Client: My target is a type II toxin-antitoxin system PemK/MazF family toxin from Nitrososphaerota: MIADQGMVDKTFKSQSGRNFVIKYVPVSNGCIILISEDSDQIGAISVSISSSNKSNTAKVIPSKYDSIFINTISEMVSRMKNGICITSLYSLKQLTLDDMKIIMDQIRDLIRT

My starting nanobody is: QVQLQESGGGLVQAGGSLRLSCTTSGLTLSDVLLSWFRQAPGEEREFVGAINGSNGLTDYADSVKGRFTISRDNAKNTFYLQMNSLKTEDTAVYYCAAFDFGITTTGDDRVYWGQGTQVTVSS

This is the structural model for those sequences.
């Protein structure tokens, strides 16, 4: 499944003790990132496109929590990939900035090759 | 060196309005998610709203939607929280915070906090 740079799973605990799973699916012109807390669910969805020094982000499915955080993740990743990033975030409650930082750091580790 | 300074807090009657300011230095505005949080005594710090400095997208907690507005003035490196239709439940210390999501930023210093400003809403 992951021998061709397929889906990569990463499970971690944030500083506040919350459990997250990141599923990362790289493709040639970008990636799909699924972030979920505790259960494996689709949450808010954001799409970002970056080319050269321009980025555009669209909110596709709003969430009860953290819509702007998922948009920010999508944008950061699309800049790193210089391409398209589709991101989903399912959280049980509003993330803290420390939660956001840890999630972003884990994503950066996954993307860096 | 990154610095955030809140101002504009004070005492206001319920139903009234107040505008908070967060003046920044040492940040690249297009790489920052600026957030407002608040904390009432004995409670956890609560998300209020945020603005993405890159694209200007905003988001708000349900408890403040329709009443609070975040905006920015790039010339002044300042972000604002306009609070309307204030309720006694809005009484708290309000903090601005910055999350640096820039791809060239390294190290542990990605989250920055202001010192807070007190908002008191009397009935």
């Amino acid at each position: 499944m992951i021998a061709d740079q397929g889906m990569v799973d990463k499970t971690f605990k944030s500083q506040s003790g919350r459990n997250f799973v990141i599923k990362y699916v790289p493709v040639s012109n970008g990636c799909i990132i699924l972030i979920s807390e505790d259960s494996d669910q689709i949450g808010a969805i954001s799409v970002s496109i970056s080319s050269s020094n321009k980025s555009n982000t669209a909110k596709v499915i709003p969430s009860k929590y953290d819509s702007i955080f998922i948009n920010t993740i999508s944008e950061m990743v699309s800049r790193m990939k210089n391409g398209i990033c589709i991101t989903s975030l399912y959280s049980l409650k509003q993330l803290t900035l420390d939660d956001m930082k840890i999630i972003m750091d884990q994503i950066r580790d996954l993307i860096r090759t | 060196q990154v610095q955030l300074q809140e101002s504009g807090g004070g005492l206001v009657q319920a139903g009234g309005s107040l505008r908070l300011s967060c003046t920044t230095s040492g940040l690249t505005l297009s790489d920052v998610l600026l957030s407002w949080f608040r904390q009432a005594p004995g409670e956890e710090r609560e998300f209020v709203g945020a603005i993405n400095g890159s694209n200007g997208l905003t988001d708000y907690a349900d408890s403040v939607k329709g009443r609070f507005t975040i905006s920015r003035d790039n010339a002044k490196n300042t972000f604002y929280l306009q609070m309307n239709s204030l309720k006694t439940e809005d009484t708290a210390v309000y903090y601005c915070a910055a999350f640096d999501f820039g791809i060239t930023t390294t190290g542990d210093d990605r989250v920055y906090w202001g010192q807070g400003t007190q908002v008191t809403v009397s009935s």

How does it sit?

Consultant: Mainly against the target's helices. The structures and binding effects are all computed and could be mistaken. Numbering runs sequentially along each chain, not by an antibody scheme.

In CDR1, Asp31 forms a salt bridge with target Arg79. In CDR2, Asn52, Ser54 and Asn55 hydrogen-bond to target Glu75, while Asn52 and Asp59 lie against target Ile68. CDR3's Phe99 covers target Met100, Lys101 and Met104, and framework Phe37 and Trp113 meet target Leu97.

Client: For the first step, how would you categorise Ser54Leu/Phe99Leu?

Consultant: As roughly affinity-neutral in the prediction, so the start remains the working design. Leu54 cannot make serine's hydrogen bonds to target Glu75 and Arg79. Leu99 still reaches target Lys101 and Met104, trading Met100 for Phe69, so a smaller hydrophobic side chain seems tolerable here.

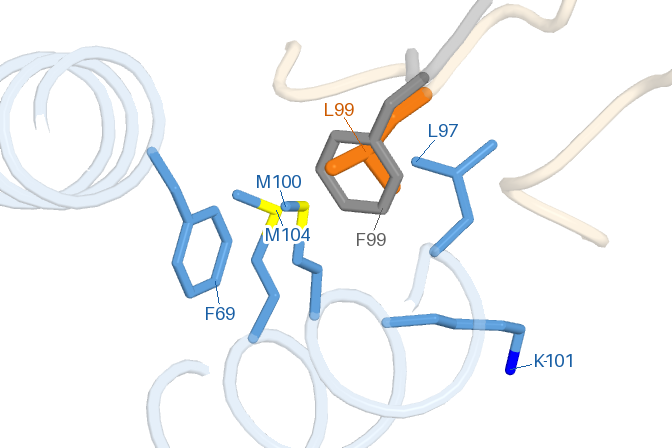
Phe99Leu near target Phe69, Met100, Lys101 and Met104, with the old side chain gray, the new orange and target residues blue. Only one of the repeated predictions is pictured each time, with dashes for its possible hydrogen bonds; only those that persist from model to model count as bonds in the text.

Client: Could Asn52Arg/Val111Phe give a tighter hold?

Consultant: No, a far looser one is predicted, with no reliable pose. Asn52 sat against target Ile68 and Glu75, and Val111 against target Leu97 and Lys101. Either larger replacement might crowd its site.

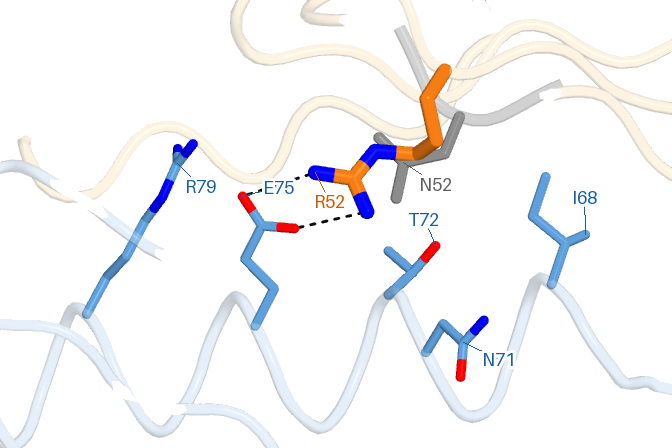
Asn52Arg beside target Ile68, Thr72 and Glu75.

Client: Is Asn52Ile/Asp59Thr/Phe99Met/Gly102Trp predicted to be a stronger binder?

Consultant: No, it is modelled as much weaker, and its placement is uncertain. Isoleucine cannot reproduce Asn52's hydrogen bond to target Glu75, and tryptophan adds bulk near target Arg108, but no single cause stands out.

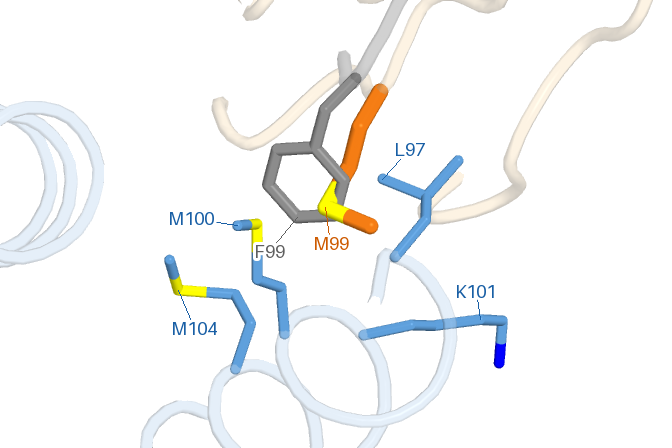
Phe99Met beside target Met100, Lys101 and Met104.

Client: Is Asp59Pro/Phe99Ile expected to increase affinity?

Consultant: No, a large decrease is expected, again without a trustworthy pose. Proline cannot supply Asp59's hydrogen bond to the backbone of target Ile68 and may distort the strand. Isoleucine could also fit Phe99's site poorly.

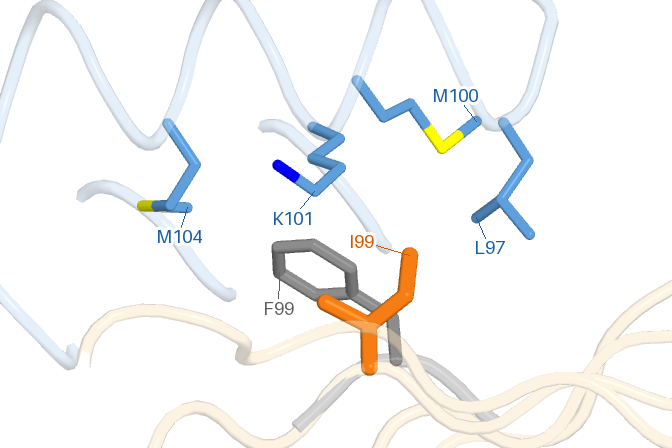
Phe99Ile beside target Leu97, Met100 and Met104.

Client: Is weaker binding predicted for Leu33Thr/Ser54His/Gly102Met/Ile103Gly?

Consultant: Yes, much weaker binding is predicted, and no dependable pose emerges. Leu33 touched target Ile68, and Ile103 touched target Arg79 and Met80. Shrinking both may sacrifice hydrophobic contact.

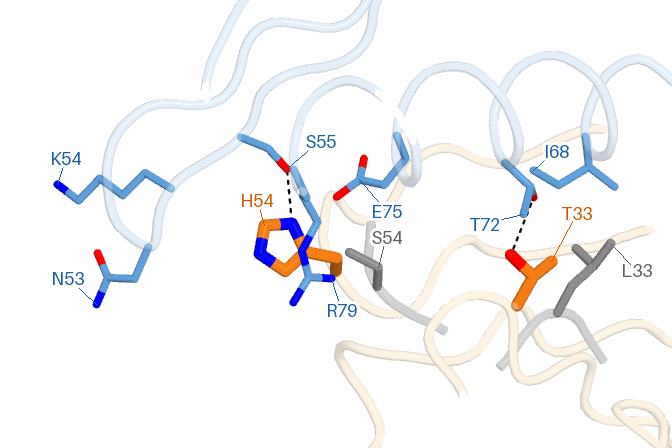
Ser54His and Leu33Thr near target Ile68, Glu75 and Arg79.

Client: Where would you class Phe101Tyr/Gly102Ser/Ile103Val/Val111Ile?

Consultant: As predicted to enhance affinity, so it becomes the working design. Tyr101 keeps phenylalanine's contact with target Thr72 and adds a hydrogen bond to target Glu75, a natural partner for its hydroxyl. Ser102's backbone bonds to target Arg108, Val103 exchanges target Met80 for Met76, and Ile111 extends to target Asp98. Binder Asp109 also gains a salt bridge with target Arg108. The credit belongs to the set.

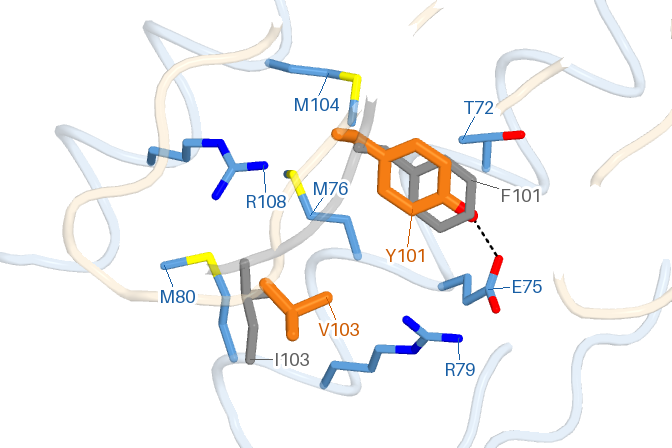
Phe101Tyr and Ile103Val near target Thr72, Glu75, Met76 and Arg79.

Client: Could Asn55Arg/Asp108Tyr tighten the hold?

Consultant: Yes, the modelled hold is tighter, and both mutations join the working design. Binder Asp108 sat near target Asp105, like charge against like. Tyrosine removes that pairing, rests on target Asp105 and Asp109, and hydrogen-bonds to the latter. Arg55 bonds to target Asn56, where asparagine only grazed target Glu75. Either mutation could contribute.

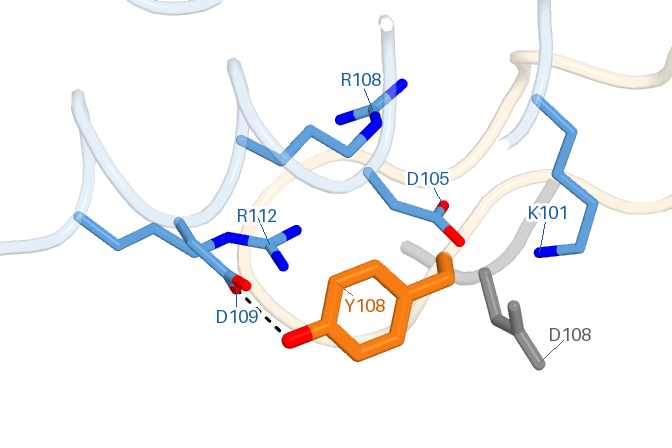
Asp108Tyr beside target Asp105 and Asp109.

Client: Is Tyr108Arg/Asp109Pro predicted to bind more strongly?

Consultant: No, it is computed to be weaker. The new arginine forms salt bridges with target Asp105 and Asp109 but approaches target Arg108 and Arg112, which may offset that attraction. Proline forfeits the salt bridge to target Arg108, and Tyr101 loses its bond to target Glu75.

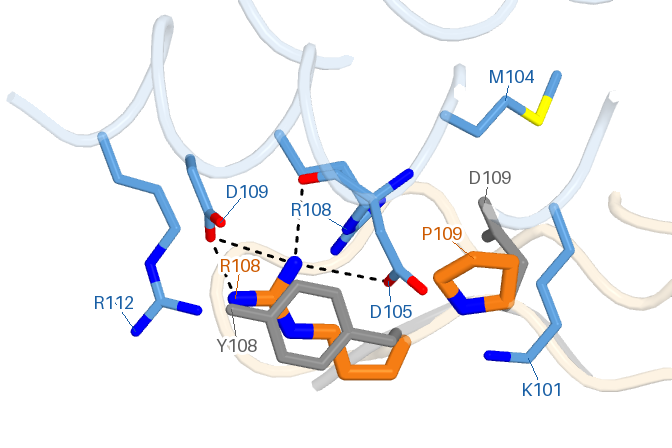
Tyr108Arg and Asp109Pro near target Asp105, Arg108, Asp109 and Arg112.

Client: Should I expect higher affinity from Asn52Asp/Thr58Ile/Tyr108Phe/Ile111Gly?

Consultant: No, expect a steep drop. Asp52 puts a negative charge beside target Glu75, where asparagine made a hydrogen bond. Phe108 loses tyrosine's contacts with target Asp105 and Asp109, and Gly111 gives up target Leu97. Any of these could hurt.

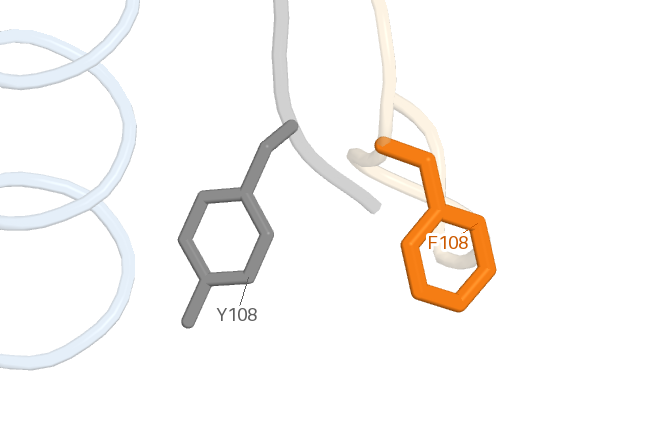
Tyr108Phe, with the old binder laid onto the new pose and no target residue close enough to draw.

Client: Would Gly107Ala/Asp109Pro be expected to bind less well than the working design?

Consultant: Yes, weaker binding is expected. Position 107's backbone bond moves from target Arg112 to Arg108, and Thr105 also lets go of target Arg112. Pro109 rests on target Met104 and Arg108 but cannot form a salt bridge.

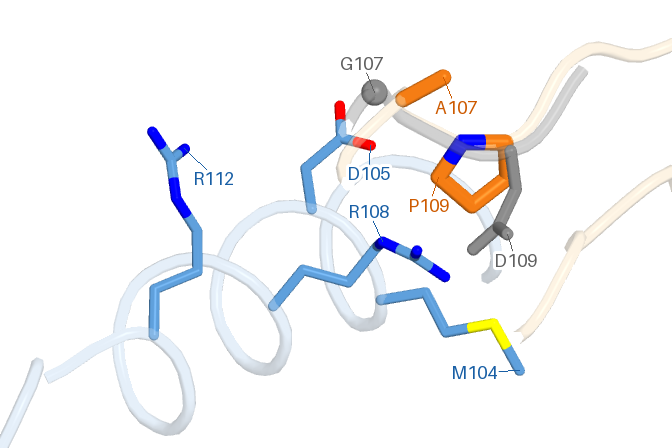
Asp109Pro and Gly107Ala near target Met104, Arg108 and Arg112.

Client: How do you categorise Arg55Ser/Phe99Leu/Thr106Ser/Tyr108Glu?

Consultant: Affinity-reducing, by prediction. Ser55 loses the bond to target Asn56, and Glu108 hardly engages the acidic patch that tyrosine covered. Leu99 misses target Leu97 and Met100, though its earlier tolerance suggests the cost may lie elsewhere.

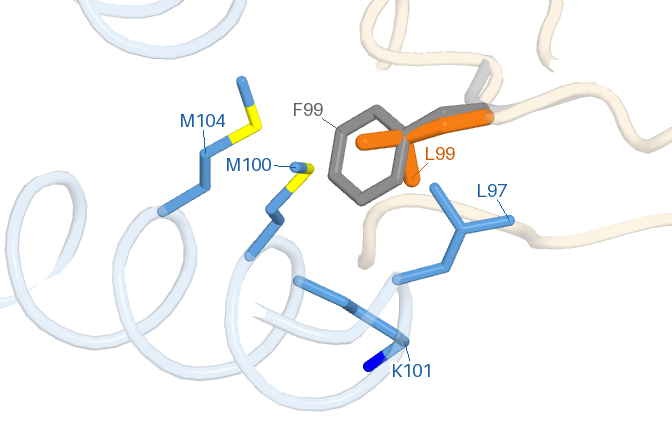
Phe99Leu beside target Leu97, Met100, Lys101 and Met104.

Client: Could Ser35Thr/Tyr101Leu grip more tightly?

Consultant: No, the predicted grip is far looser. Position 35 only brushes target Leu97 either way. Leu101 still touches target Thr72 but cannot hydrogen-bond to target Glu75, and CDR3's contacts rearrange. Losing the tyrosine seems the likelier cause.

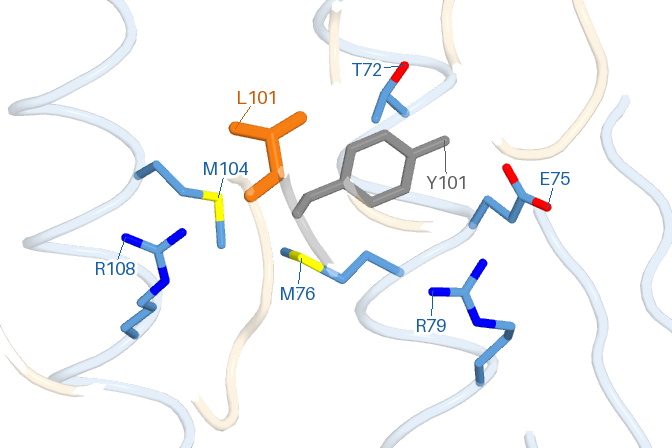
Tyr101Leu beside target Thr72, Glu75 and Met104.

Client: Is Thr106Asp/Asp109Pro modelled as a stronger binder?

Consultant: No, it is predicted to be weaker. Position 106 goes from skimming target Arg112 to having no stable contact. Pro109 keeps the backbone bond to target Lys101, but the salt bridge to target Arg108 goes, as in both earlier Pro109 variants.

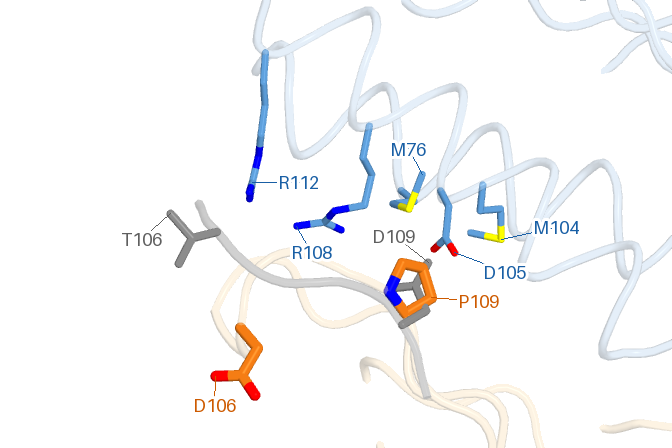
Asp109Pro and Thr106Asp near target Met104, Arg108 and Arg112.

Client: Is a gain in affinity expected from Asp31Ser/Ser35Thr/Arg55Leu/Asp109Glu?

Consultant: No, a large loss is expected. Ser31 reduces the salt bridge with target Arg79 to a hydrogen bond, and Leu55 swaps the bond to target Asn56 for contact with target Thr57 and Glu75. Glu109 retains its pairing with target Arg108 but loses the backbone bond to target Lys101, so that pairing alone appears insufficient.

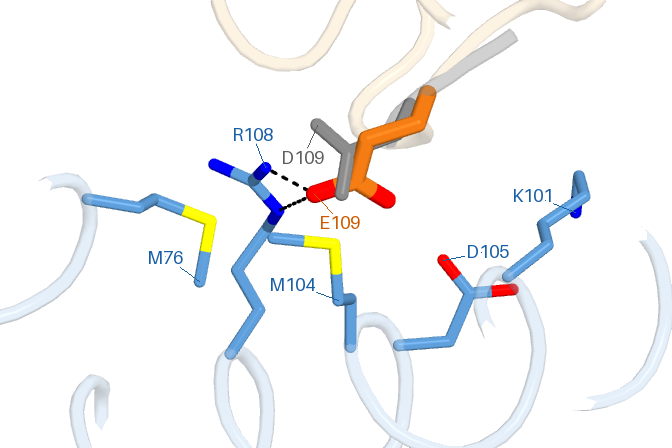
Asp109Glu beside target Lys101, Asp105 and Arg108.

Client: Is poorer binding expected with Ile51Leu/Phe99Tyr/Asp109Arg/Ile111Met?

Consultant: Yes, far poorer binding is predicted. Arg109 finds no lasting partner, perhaps repelled by target Arg108. Tyr99 loses target Leu97 and Met100, a greasy spot that may not suit a hydroxyl. Met111 keeps isoleucine's contacts, but CDR3's backbone bonds to target Arg112 disappear.

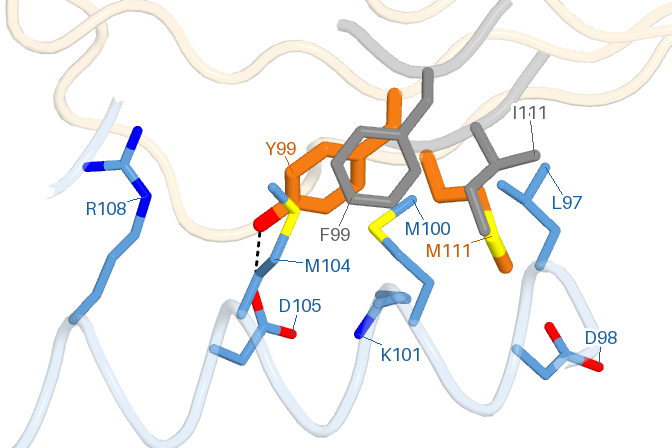
Phe99Tyr and Ile111Met near target Leu97, Met100 and Lys101.

Client: Which category fits Thr58Met/Thr106Gln/Tyr108His/Asp109Val?

Consultant: The prediction is affinity-reducing. Positions 58 and 106 stay peripheral. His108 hydrogen-bonds to target Asp105 and Asp109, and Val109 settles against target Lys101 and Met104. The salt bridge to target Arg108 is lost, but otherwise the contacts hardly explain the decline.

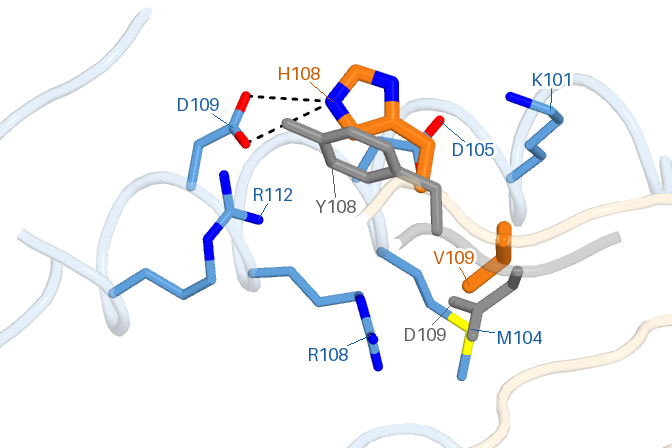
Asp109Val and Tyr108His near target Met104, Asp105, Arg108 and Asp109.

Client: Might Leu33Phe/Tyr108Phe hold more tightly?

Consultant: No, the computed hold is much looser. Phe33 adds target Leu97 to its contacts, but binder Ala50 and Asn52 come off target Ile68, possibly through crowding. Phe108, lacking the hydroxyl, again leaves target Asp105 and Asp109.

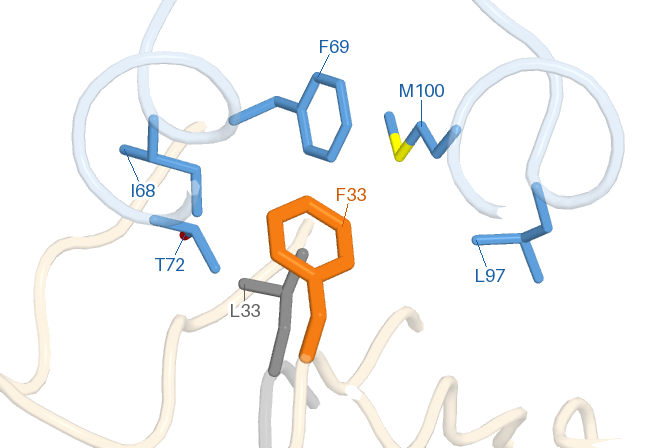
Leu33Phe beside target Ile68, Phe69, Leu97 and Met100.

Client: Is Ile51Thr/Leu57Lys expected to be stronger?

Consultant: No, it is predicted to bind about as well, so the working design stays. Both positions only skirt target Ile68 before and after, which probably explains the tolerance. Asp59 gains a bond to the backbone of target Ser67, without evident benefit.

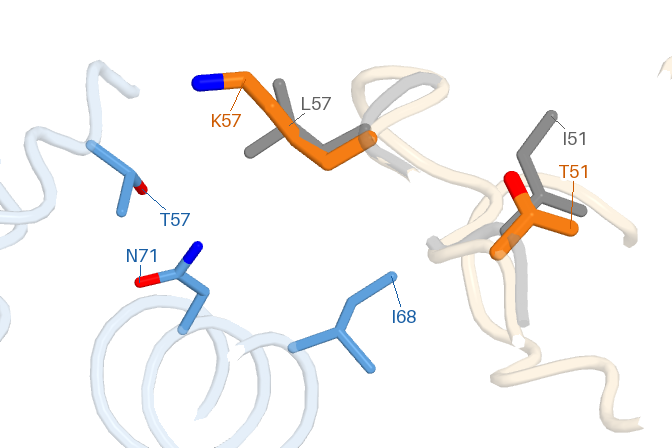
Leu57Lys and Ile51Thr near target Thr57, Ile68 and Asn71.

Client: Which design is best overall?

Consultant: The one carrying Asn55Arg/Phe101Tyr/Gly102Ser/Ile103Val/Asp108Tyr/Val111Ile. It is predicted to bind far better than the start, with a confidently modelled interface. Its sequence is: QVQLQESGGGLVQAGGSLRLSCTTSGLTLSDVLLSWFRQAPGEEREFVGAINGSRGLTDYADSVKGRFTISRDNAKNTFYLQMNSLKTEDTAVYYCAAFDYSVTTTGYDRIYWGQGTQVTVSS

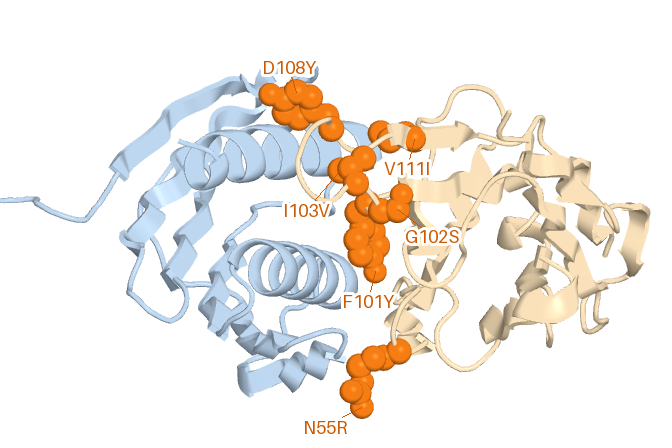
The final complex, with the target pale blue, the binder pale orange and side chains that differ from the start as orange spheres.

Client: So what does this target want?

Consultant: The predictions favor hydrophobic side chains over target Ile68, Phe69, Leu97, Met100 and Met104, supplied by binder Leu33, Phe99 and Ile111 with help from the framework. Around that core, they favor hydrogen-bond donors facing target Glu75, notably binder Asn52 and Tyr101, and binder Tyr108 over target Asp105 and Asp109. Binder Asp31 and Asp109 pair with target Arg79 and Arg108 respectively, binder Arg55 reaches target Asn56, and the CDR3 backbone meets target Arg112.

They disfavor acids at binder positions 52 and 108, extra bulk at 33, and replacing either of those tyrosines or binder Asp109. Positions 51 and 57 look more forgiving. Every step combined mutations, so each single-residue preference remains an inference.